The target was a putative bacterial gamma-glutamylcyclotransferase, with the sequence: MNKLFVYGTLVPGRANEHWLKNIGGTFTPATLYGVLIADGWGAAQGYPAILPCEPDSGVGEAVAGVVFASDELPAHWRALDDFEGEGYERIKVRVRLDDGTLDEAWVYALRVDDERRAKLLAGELD

The starting binder was a nanobody (VHH), numbered sequentially along its chain: QVQLVESGGGLVQVGGSLRLSCVVSGSVFSLGIMGWYRQAPGKRREMVADILPDDSTLYAGSVKGRFTISRDNAKKTSYLQMNNVKPEDTGVYYCRLHNFNLYWGQGTQVTVSS

Predicted structure:
């Protein structure tokens, strides 16, 4: 799967747009549901991190972003993973395109242990 | 220069109804995702409802079936219809616009009285 959902500084028009523009591909507006987490590192310098969740879970929110699609992505995953760092993990998610179509993509989500994940998805932490 | 202005808040009796409005002023790239959040005293701000570009909607479990989000794109306005309100619905209600940028309104108070 050669698709990446981005919602932060990698989005076109943001500080790090050049990463994906230099790879080359297509950008399609999309929505991902998740809990946005204000982390000290992320909040100070960028956009909150996300923990994806199901739309009907009773928690989370709709997050606007874009799906970047490119057959060249496999050559760049290592560099993108290094850019995002160890605080994030690349996972598969379902996203909703603006026309209502569902698609699959990778996303960089907040890396947390199981206990913290459960608390955050239950709405117990900031 | 983008501003979100909420209106329609106030005092409402348990079981009653209230309609909130949010007007977007200024130039925006798109109306994107519009939504409503609320914050009760001593609690964190929580999502109440979102409406997506294709007009699909999502609701917090605590308001599903009682609240309805809608919008009028020509007026750049979103609405939250609050029906059968409960004491736990008391709080400051914020409208939100997410179009790759996040915009928040200043909030409007809703107080549910017995």
């Amino acid at each position: 799967m050669n698709k990446l959902f981005v919602y932060g500084t990698l989005v076109p028009g943001r500080a790090n747009e050049h990463w994906l523009k230099n790879i080359g591909g297509t950008f399609t507006p999309a929505t991902l549901y998740g809990v946005l987490i204000a982390d000290g590192w992320g909040a100070a310098q960028g956009y909150p991190a996300i923990l994806p969740c199901e739309p009907d879970s009773g928690v989370g929110e709709a997050v606007a972003g874009v799906v970047f699609a490119s057959d060249e992505l496999p050559a760049h995953w290592r560099a993108l993973d290094d850019f995002e760092g160890e605080g994030y993990e690349r996972i598969k998610v379902r996203v909703r395109l603006d026309d209502g179509t569902l698609d699959e993509a990778w996303v960089y989500a907040l890396r947390v242990d199981d206990e913290r994940r459960a608390k955050l998805l239950a709405g117990e932490l900031d | 220069q983008v501003q979100l202005v909420e209106s329609g808040g106030g005092l409402v009796q348990v079981g009653g109804s209230l309609r909130l409005s949010c007007v977007v002023s200024g130039s925006v790239f798109s109306l994107g995702i519009m939504g409503w959040y609320r914050q009760a005293p001593g609690k964190r701000r929580e999502m109440v409802a979102d409406i997506l570009p294709d007009d699909s909607t999502l609701y917090a479990g605590s308001v599903k079936g009682r609240f309805t989000i809608s919008r009028d794109n020509a007026k750049k306005t979103s609405y939250l219809q609050m029906n059968n309100v409960k004491p736990e619905d008391t709080g400051v209600y914020y409208c939100r616009l997410h179009n790759f940028n996040l915009y928040w309104g200043q909030g409007t108070q809703v107080t549910v009285s017995s």

All structures and outcomes described here were computed predictions, and none was tested experimentally.

In the first candidate, p.Ile33Ser appeared to lower predicted affinity relative to the starting design. Binder Ile33, in CDR1, had packed against Thr31, Ala62, Val63 and Ala64 on the target's strands. With serine, the binder could not be placed reliably, suggesting that a small polar side chain covered this largely nonpolar patch poorly.

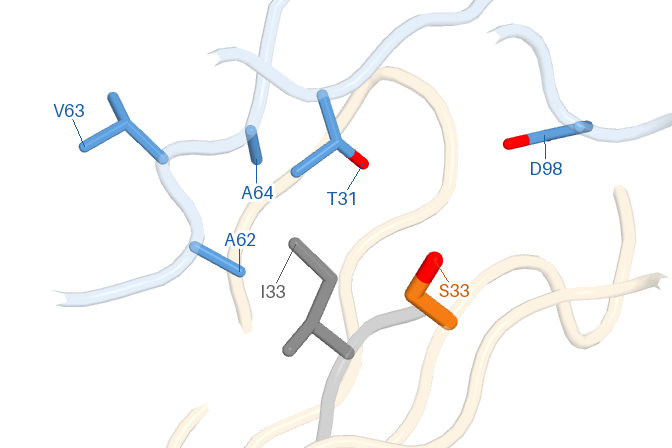
Close-up of p.Ile33Ser, with the old side chain in gray, the new one in orange and target Thr31, Ala62, Val63, Ala64 and Asp98 in blue. Throughout, dashed lines are the polar contacts of just the one model drawn; the text counts only contacts that most of the models share.

With p.Arg96Gly, predicted affinity fell. Binder Arg96, in CDR3, had formed a salt bridge with target Glu61 and a hydrogen bond to the backbone of target Ala62. Glycine had no side chain to supply either, which probably explained why no dependable complex emerged.

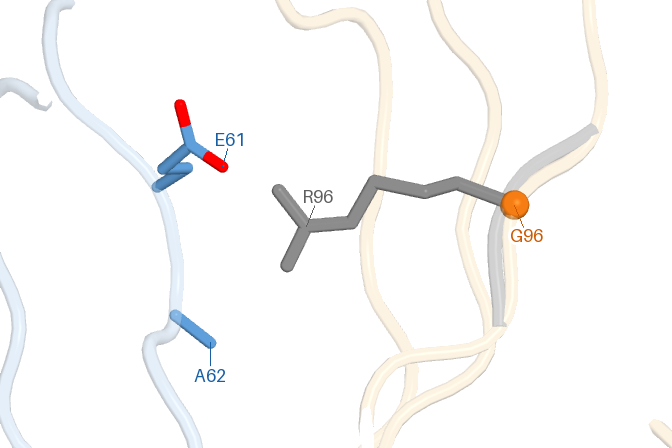
The p.Arg96Gly variant laid onto the earlier design's pose, near target Glu61 and Ala62.

When introduced together, p.Phe100Ser/p.Leu102Val impaired predicted binding. In CDR3, Phe100 had rested against target Ala64, Gly65 and Val66 while its backbone hydrogen-bonded to target Arg14, whereas binder Leu102 had no persistent contact. The new pose was uncertain. Loss of nonpolar bulk at position 100 was a plausible cause, although the two mutations were not separated.

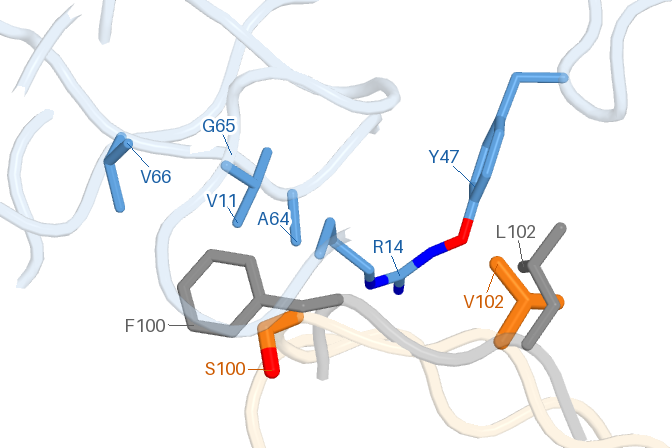
Close-up of p.Phe100Ser/p.Leu102Val with target Val11, Arg14, Tyr47 and Ala64 to Val66.

The calculations indicated that p.Arg96Met disfavored complex formation. Methionine kept much of the binder arginine's length but lacked the charge and hydrogen-bond donors that had engaged target Glu61 and Ala62. The binder again had no reliable pose, implying that length alone was insufficient.

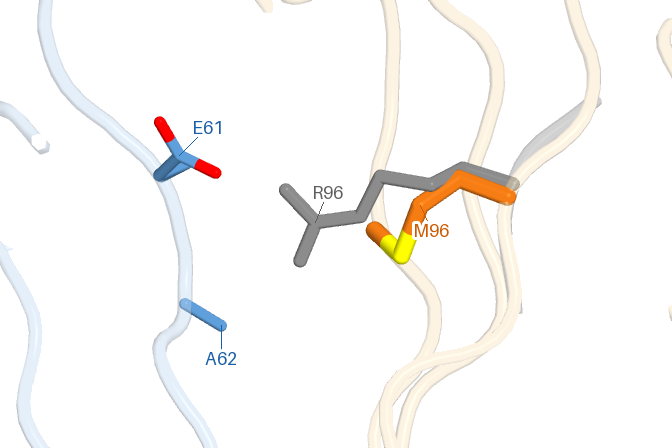
Close-up of p.Arg96Met beside target Glu61 and Ala62.

The p.Leu52Thr mutation seemed to leave predicted affinity lower. Binder Leu52, in CDR2, had lain against target Thr31. The shorter, more polar threonine may have been unable to preserve that packing, but the modelled complex was too uncertain to show this.

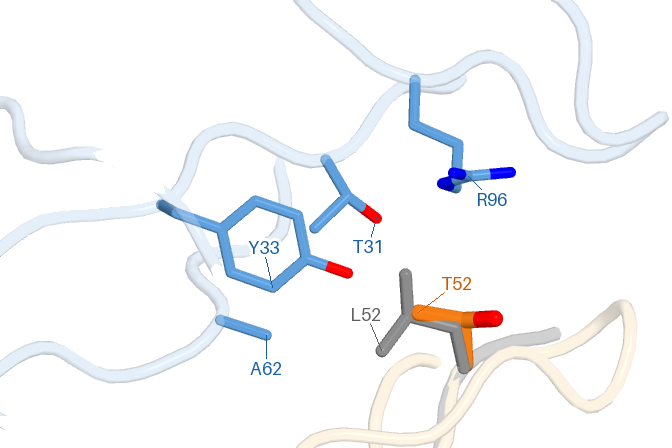
Close-up of p.Leu52Thr with target Thr31, Tyr33, Ala62 and Arg96.

With p.Asp50Leu/p.Phe100Ser, the binder's computed affinity dropped. Asp50, in CDR2, had touched target Ala62 and hydrogen-bonded to its backbone, a bond that a leucine side chain could not make. Serine at binder position 100 also removed the ring that had covered target Ala64 to Val66. No clear binding mode was found, and either mutation could have been responsible.

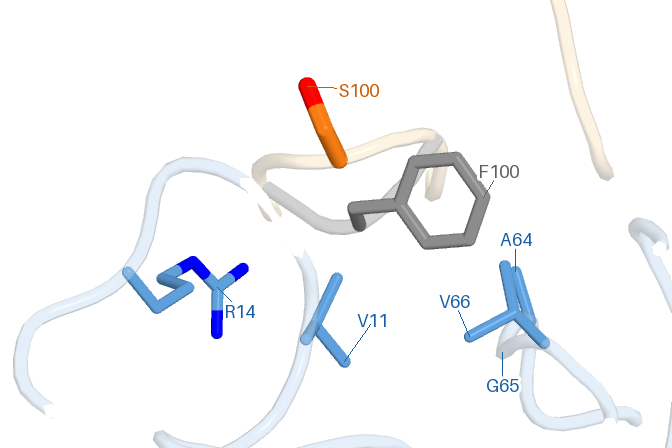
The p.Phe100Ser mutation near target Val11, Arg14 and Ala64 to Val66, with the variant laid onto the earlier design's pose.

Introducing p.Leu52Tyr weakened predicted binding. A bulky aromatic side chain replaced the leucine that had met target Thr31, and the binder's placement became unreliable. Since both a smaller and a larger polar replacement had fared worse, the site appeared to prefer a medium-sized aliphatic residue.

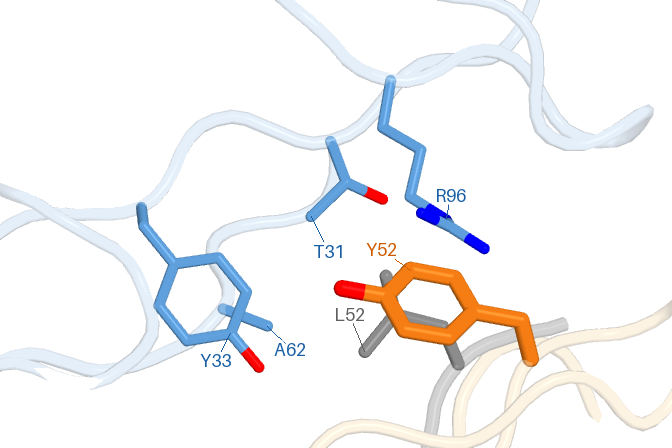
Close-up of p.Leu52Tyr with target Thr31, Tyr33, Ala62 and Arg96.

According to the calculations, p.Ser56Glu was roughly neutral toward complex formation. Binder Ser56, in CDR2, had only grazed the target's Arg96. The longer glutamate packed against that arginine but formed no salt bridge, which may explain why the complementary charge brought no clear gain. The starting design remained the running best.

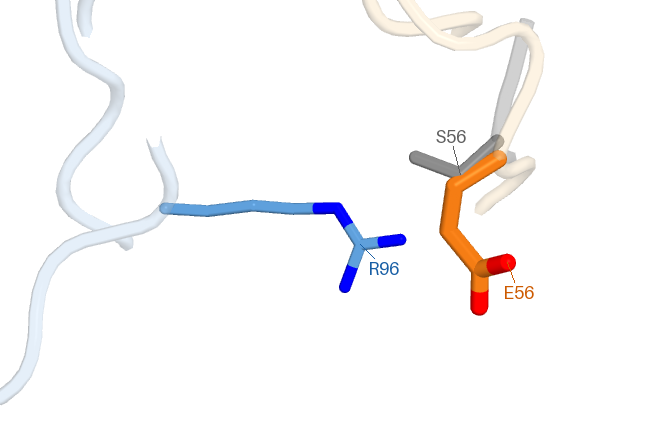
Close-up of p.Ser56Glu beside target Arg96.

It appeared that p.His98Met reduced predicted affinity. Binder His98, in CDR3, had packed against target Val63 and Ala64 and hydrogen-bonded to the Ala64 backbone. The long, nonpolar methionine may have been a poor fit beside this exposed backbone, although no trustworthy pose was available to confirm it.

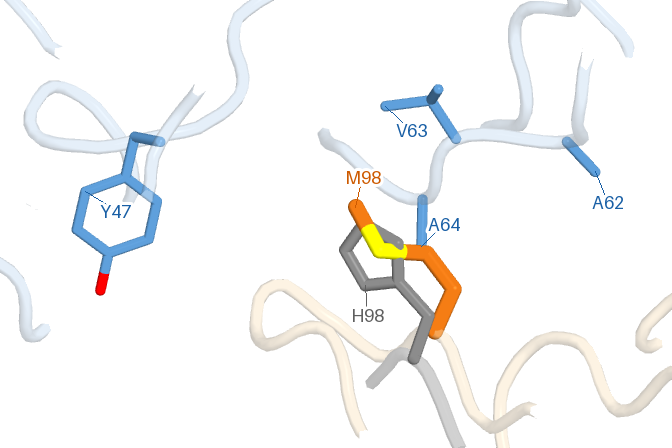
Close-up of p.His98Met with target Tyr47, Ala62, Val63 and Ala64.

With p.Ile33Asp/p.Leu102His, modelled affinity declined and the complex was poorly defined. Aspartate put a charge where binder Ile33 had covered target Thr31 and Ala62 to Ala64, and burying it there would probably have been costly. Binder Leu102 had no lasting contact to lose, but a contribution from histidine could not be excluded.

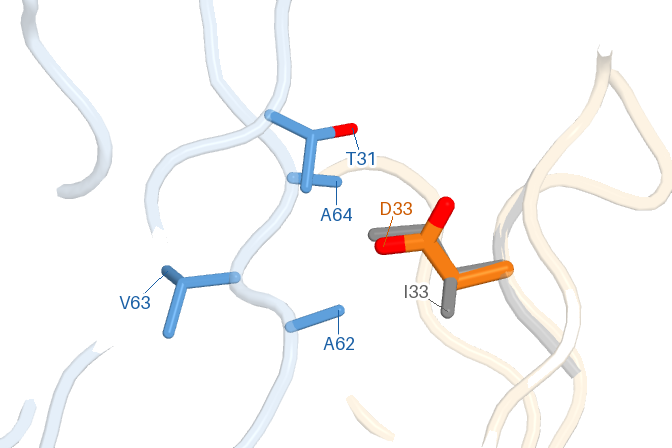
The p.Ile33Asp mutation near target Thr31 and Ala62 to Ala64, with the variant laid onto the earlier design's pose.

When introduced into the binder, p.Phe100Leu improved predicted binding. Leucine retained the backbone hydrogen bond to target Arg14 and the packing against target Gly65 and Val66, though not the contact with Ala64. No added contact explained the gain; a flexible aliphatic side chain may simply have fitted better than a rigid ring. This candidate became the running best.

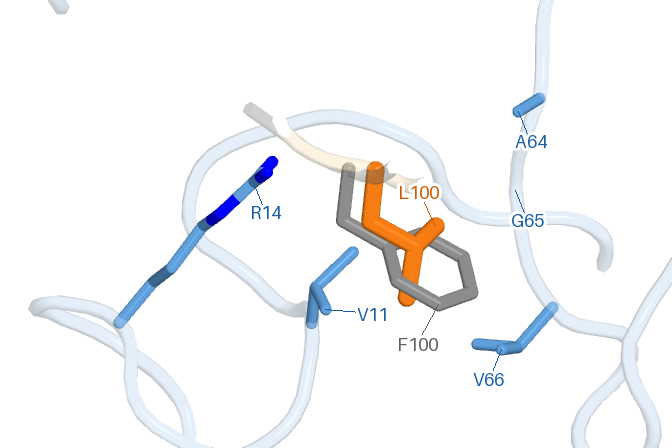
Close-up of p.Phe100Leu with target Val11, Arg14 and Ala64 to Val66.

The calculations indicated that p.Leu100Pro strongly disfavored complex formation relative to the new running best. No credible pose remained. Proline restricts the backbone and lacks an amide hydrogen, so it may have disrupted the CDR3 geometry that let Leu100 bond to target Arg14 and reach target Gly65 and Val66.

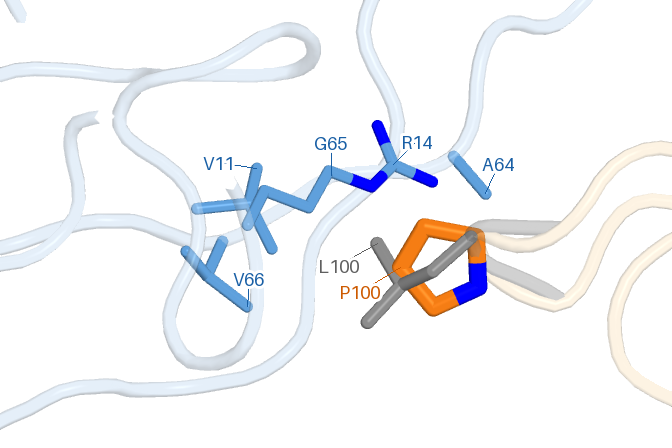
Close-up of p.Leu100Pro with target Val11, Arg14 and Ala64 to Val66.

The p.Phe29Ser mutation appeared to raise predicted affinity. Neither phenylalanine nor serine at this CDR1 position made sustained contact with the target, so the contacts did not explain the result, although an indirect effect on the loop was possible. The mutation joined p.Phe100Leu in the running best.

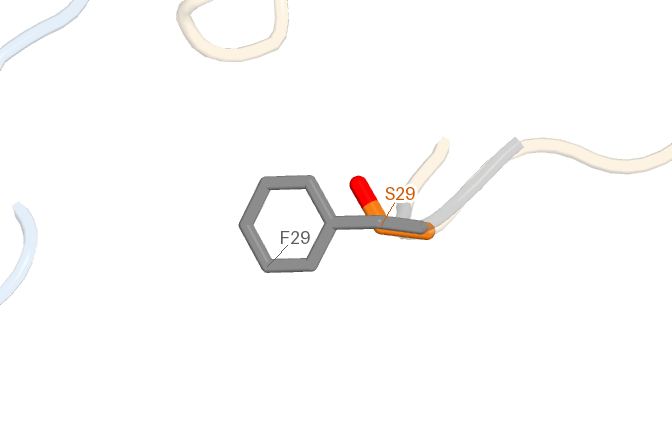
Close-up of p.Phe29Ser, with no target residue near enough to be drawn.

With p.Leu100Val, predicted affinity decreased. Valine kept the backbone hydrogen bond to target Arg14 and the contact with target Gly65, but packed against target Val11 and Ala64 in place of Val66. Its shorter, beta-branched side chain apparently suited this surface less well than leucine, despite being nonpolar.

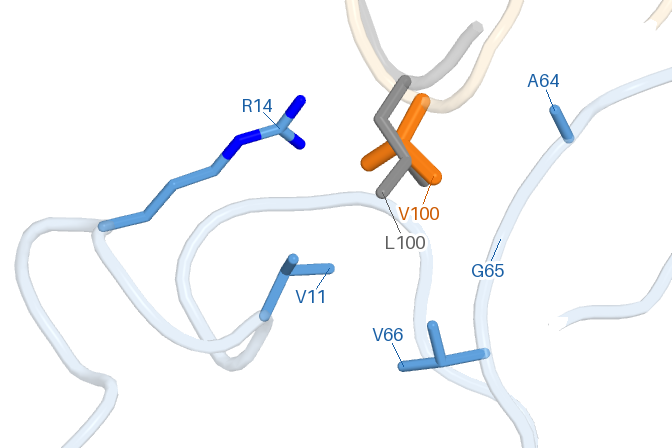
Close-up of p.Leu100Val with target Val11, Arg14 and Ala64 to Val66.

Placed in the running best, p.Ile33Val impaired modelled binding. Valine still touched target Ala62 but no longer reached Thr31, Val63 or Ala64, and binder framework Arg44 lost a contact with target Leu125. Together with the serine result, this suggested that position 33 needed isoleucine's reach as well as its hydrophobicity.

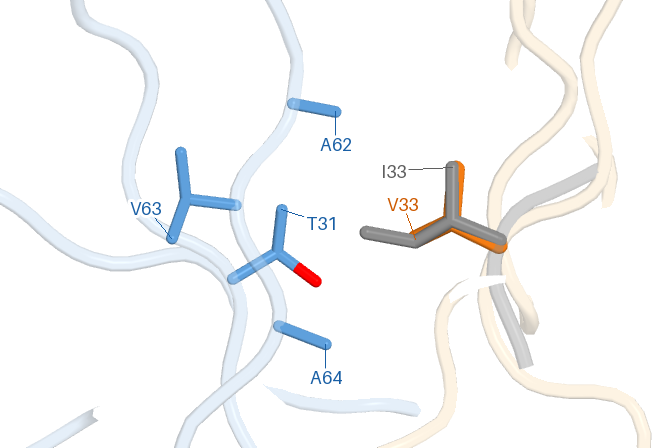
Close-up of p.Ile33Val with target Thr31 and Ala62 to Ala64.

In the calculations, p.Asp54Ile/p.Arg96Tyr greatly disfavored complex formation. Binder Asp54, in CDR2, had formed a salt bridge with target Arg96 and packed against target Gly100, while binder Arg96 had paired with target Glu61. Both replacements were uncharged, and the binder had no dependable placement. Loss of the salt bridges was the likely cause, though the share of each was unknown.

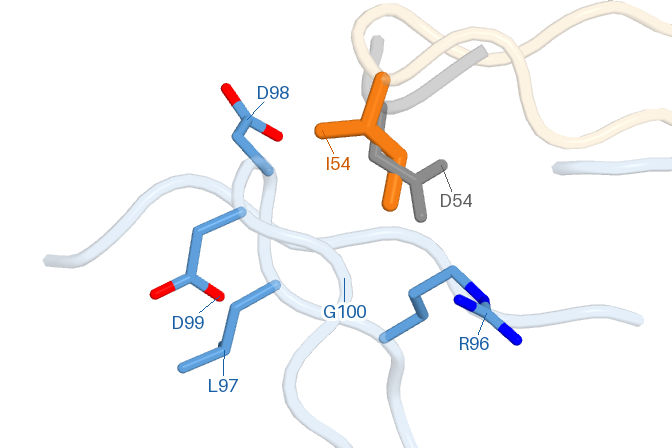
The p.Asp54Ile mutation near target Arg96 to Gly100, with the variant laid onto the earlier design's pose.

It seemed that p.Asp54Glu left predicted affinity far lower. Glutamate preserved the salt bridge with target Arg96 and the contact with target Gly100, and added packing against target Arg96 and Asp98. These contacts did not account for so large a loss. The longer side chain may have strained CDR2 or brought its charge too close to target Asp98.

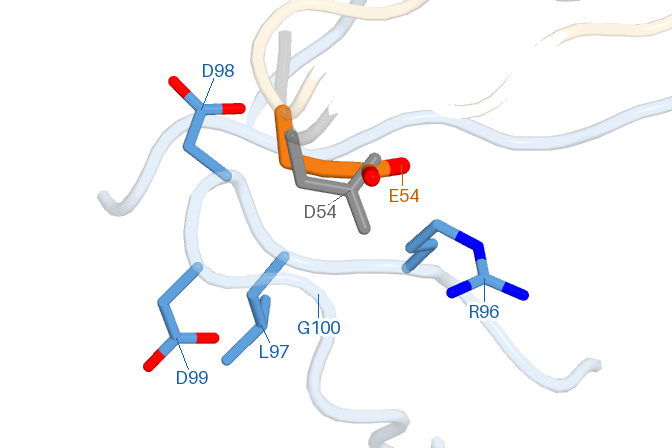
Close-up of p.Asp54Glu with target Arg96 to Gly100.

With p.Leu58Val/p.His98Ser, predicted affinity rose greatly. In CDR2, Val58 packed against target Tyr33 and Pro55 as leucine had. In CDR3, Ser98 only brushed target Ala62 and Ala64, giving up histidine's packing against Val63 and Ala64.

Contacts also shifted elsewhere. Binder framework Tyr37 exchanged its hydrogen bond to target Glu61 for one to the Ala62 backbone, while binder Asp50 lost its bond to that backbone and binder Ile33 lost touch with target Val63. Binder Met47 gained a backbone-to-backbone hydrogen bond with target Gly58, and binder Arg44 packed against target Gly123. The smaller side chains may have let the binder settle with its framework closer to the target, but neither mutation could be credited alone. Both were carried into the running best.

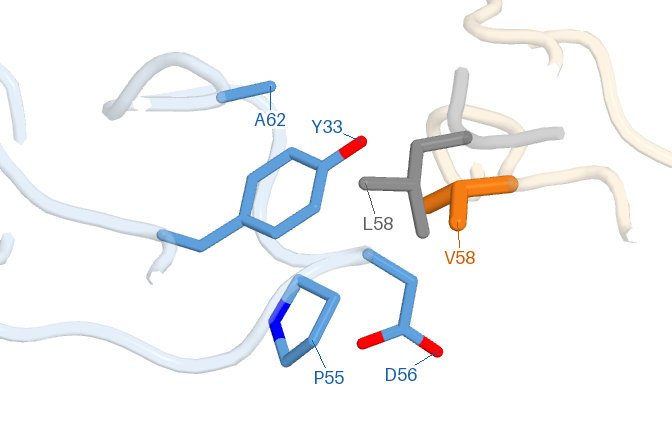
Close-up of p.Leu58Val with target Tyr33, Pro55, Asp56 and Ala62.

When introduced into this binder, p.Arg96Asn severely impaired predicted binding and left the pose unresolved. Binder Arg96 had still packed against target Glu61, formed a salt bridge with it and bonded to the target Ala62 backbone. Asparagine was polar but short and neutral, suggesting that hydrogen-bonding ability could not replace arginine's reach and charge.

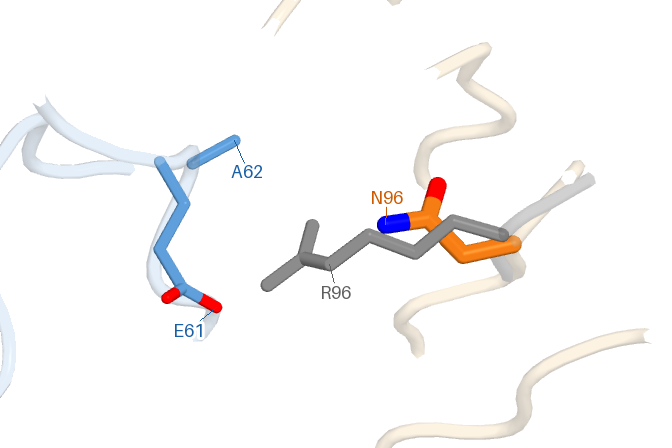
The p.Arg96Asn variant laid onto the earlier design's pose, near target Glu61 and Ala62.

The best design overall carried p.Phe29Ser/p.Leu58Val/p.His98Ser/p.Phe100Leu. It had a confidently modelled interface and far better predicted binding than the starting design. Its sequence was: QVQLVESGGGLVQVGGSLRLSCVVSGSVSSLGIMGWYRQAPGKRREMVADILPDDSTVYAGSVKGRFTISRDNAKKTSYLQMNNVKPEDTGVYYCRLSNLNLYWGQGTQVTVSS

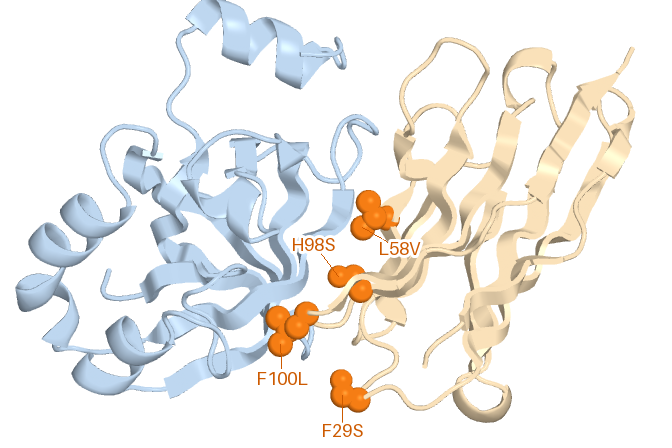
The whole final complex, with the target in pale blue, the binder in pale orange and the side chains that differ from the start as orange spheres.

Overall, the predictions favored a binder that covered the target strand from Glu61 to Gly65 with aliphatic side chains and matched nearby charges precisely. At binder position 33, isoleucine was preferred against target Thr31, Ala62 and Ala64. At position 100, leucine did best, packing against target Ala64 and Gly65 in the final design while its backbone bonded to Arg14. The preferred charged residues were binder Arg96 opposite target Glu61 and binder Asp54 opposite target Arg96. Leucine was favored at binder position 52, serine at 29, and the smaller pair of Val58 and Ser98 in combination.

Further support in the final model came from the binder's framework: Tyr37, Arg44 and Met47 bonded to the backbones of target Ala62, Gly123 and Gly58, respectively, and Lys64 paired with target Asp56. In CDR2, Asp50 bonded to target Tyr33, Ser56 bonded to target Arg96, and Pro53 packed against target Asp98.

The predictions argued against smaller or polar residues at binder position 33, threonine or tyrosine at 52, methionine at 98, and proline or valine at 100, with serine there disfavored only in paired mutations. They also disfavored every uncharged replacement tried for binder Arg96, and lengthening binder Asp54 even with its charge preserved.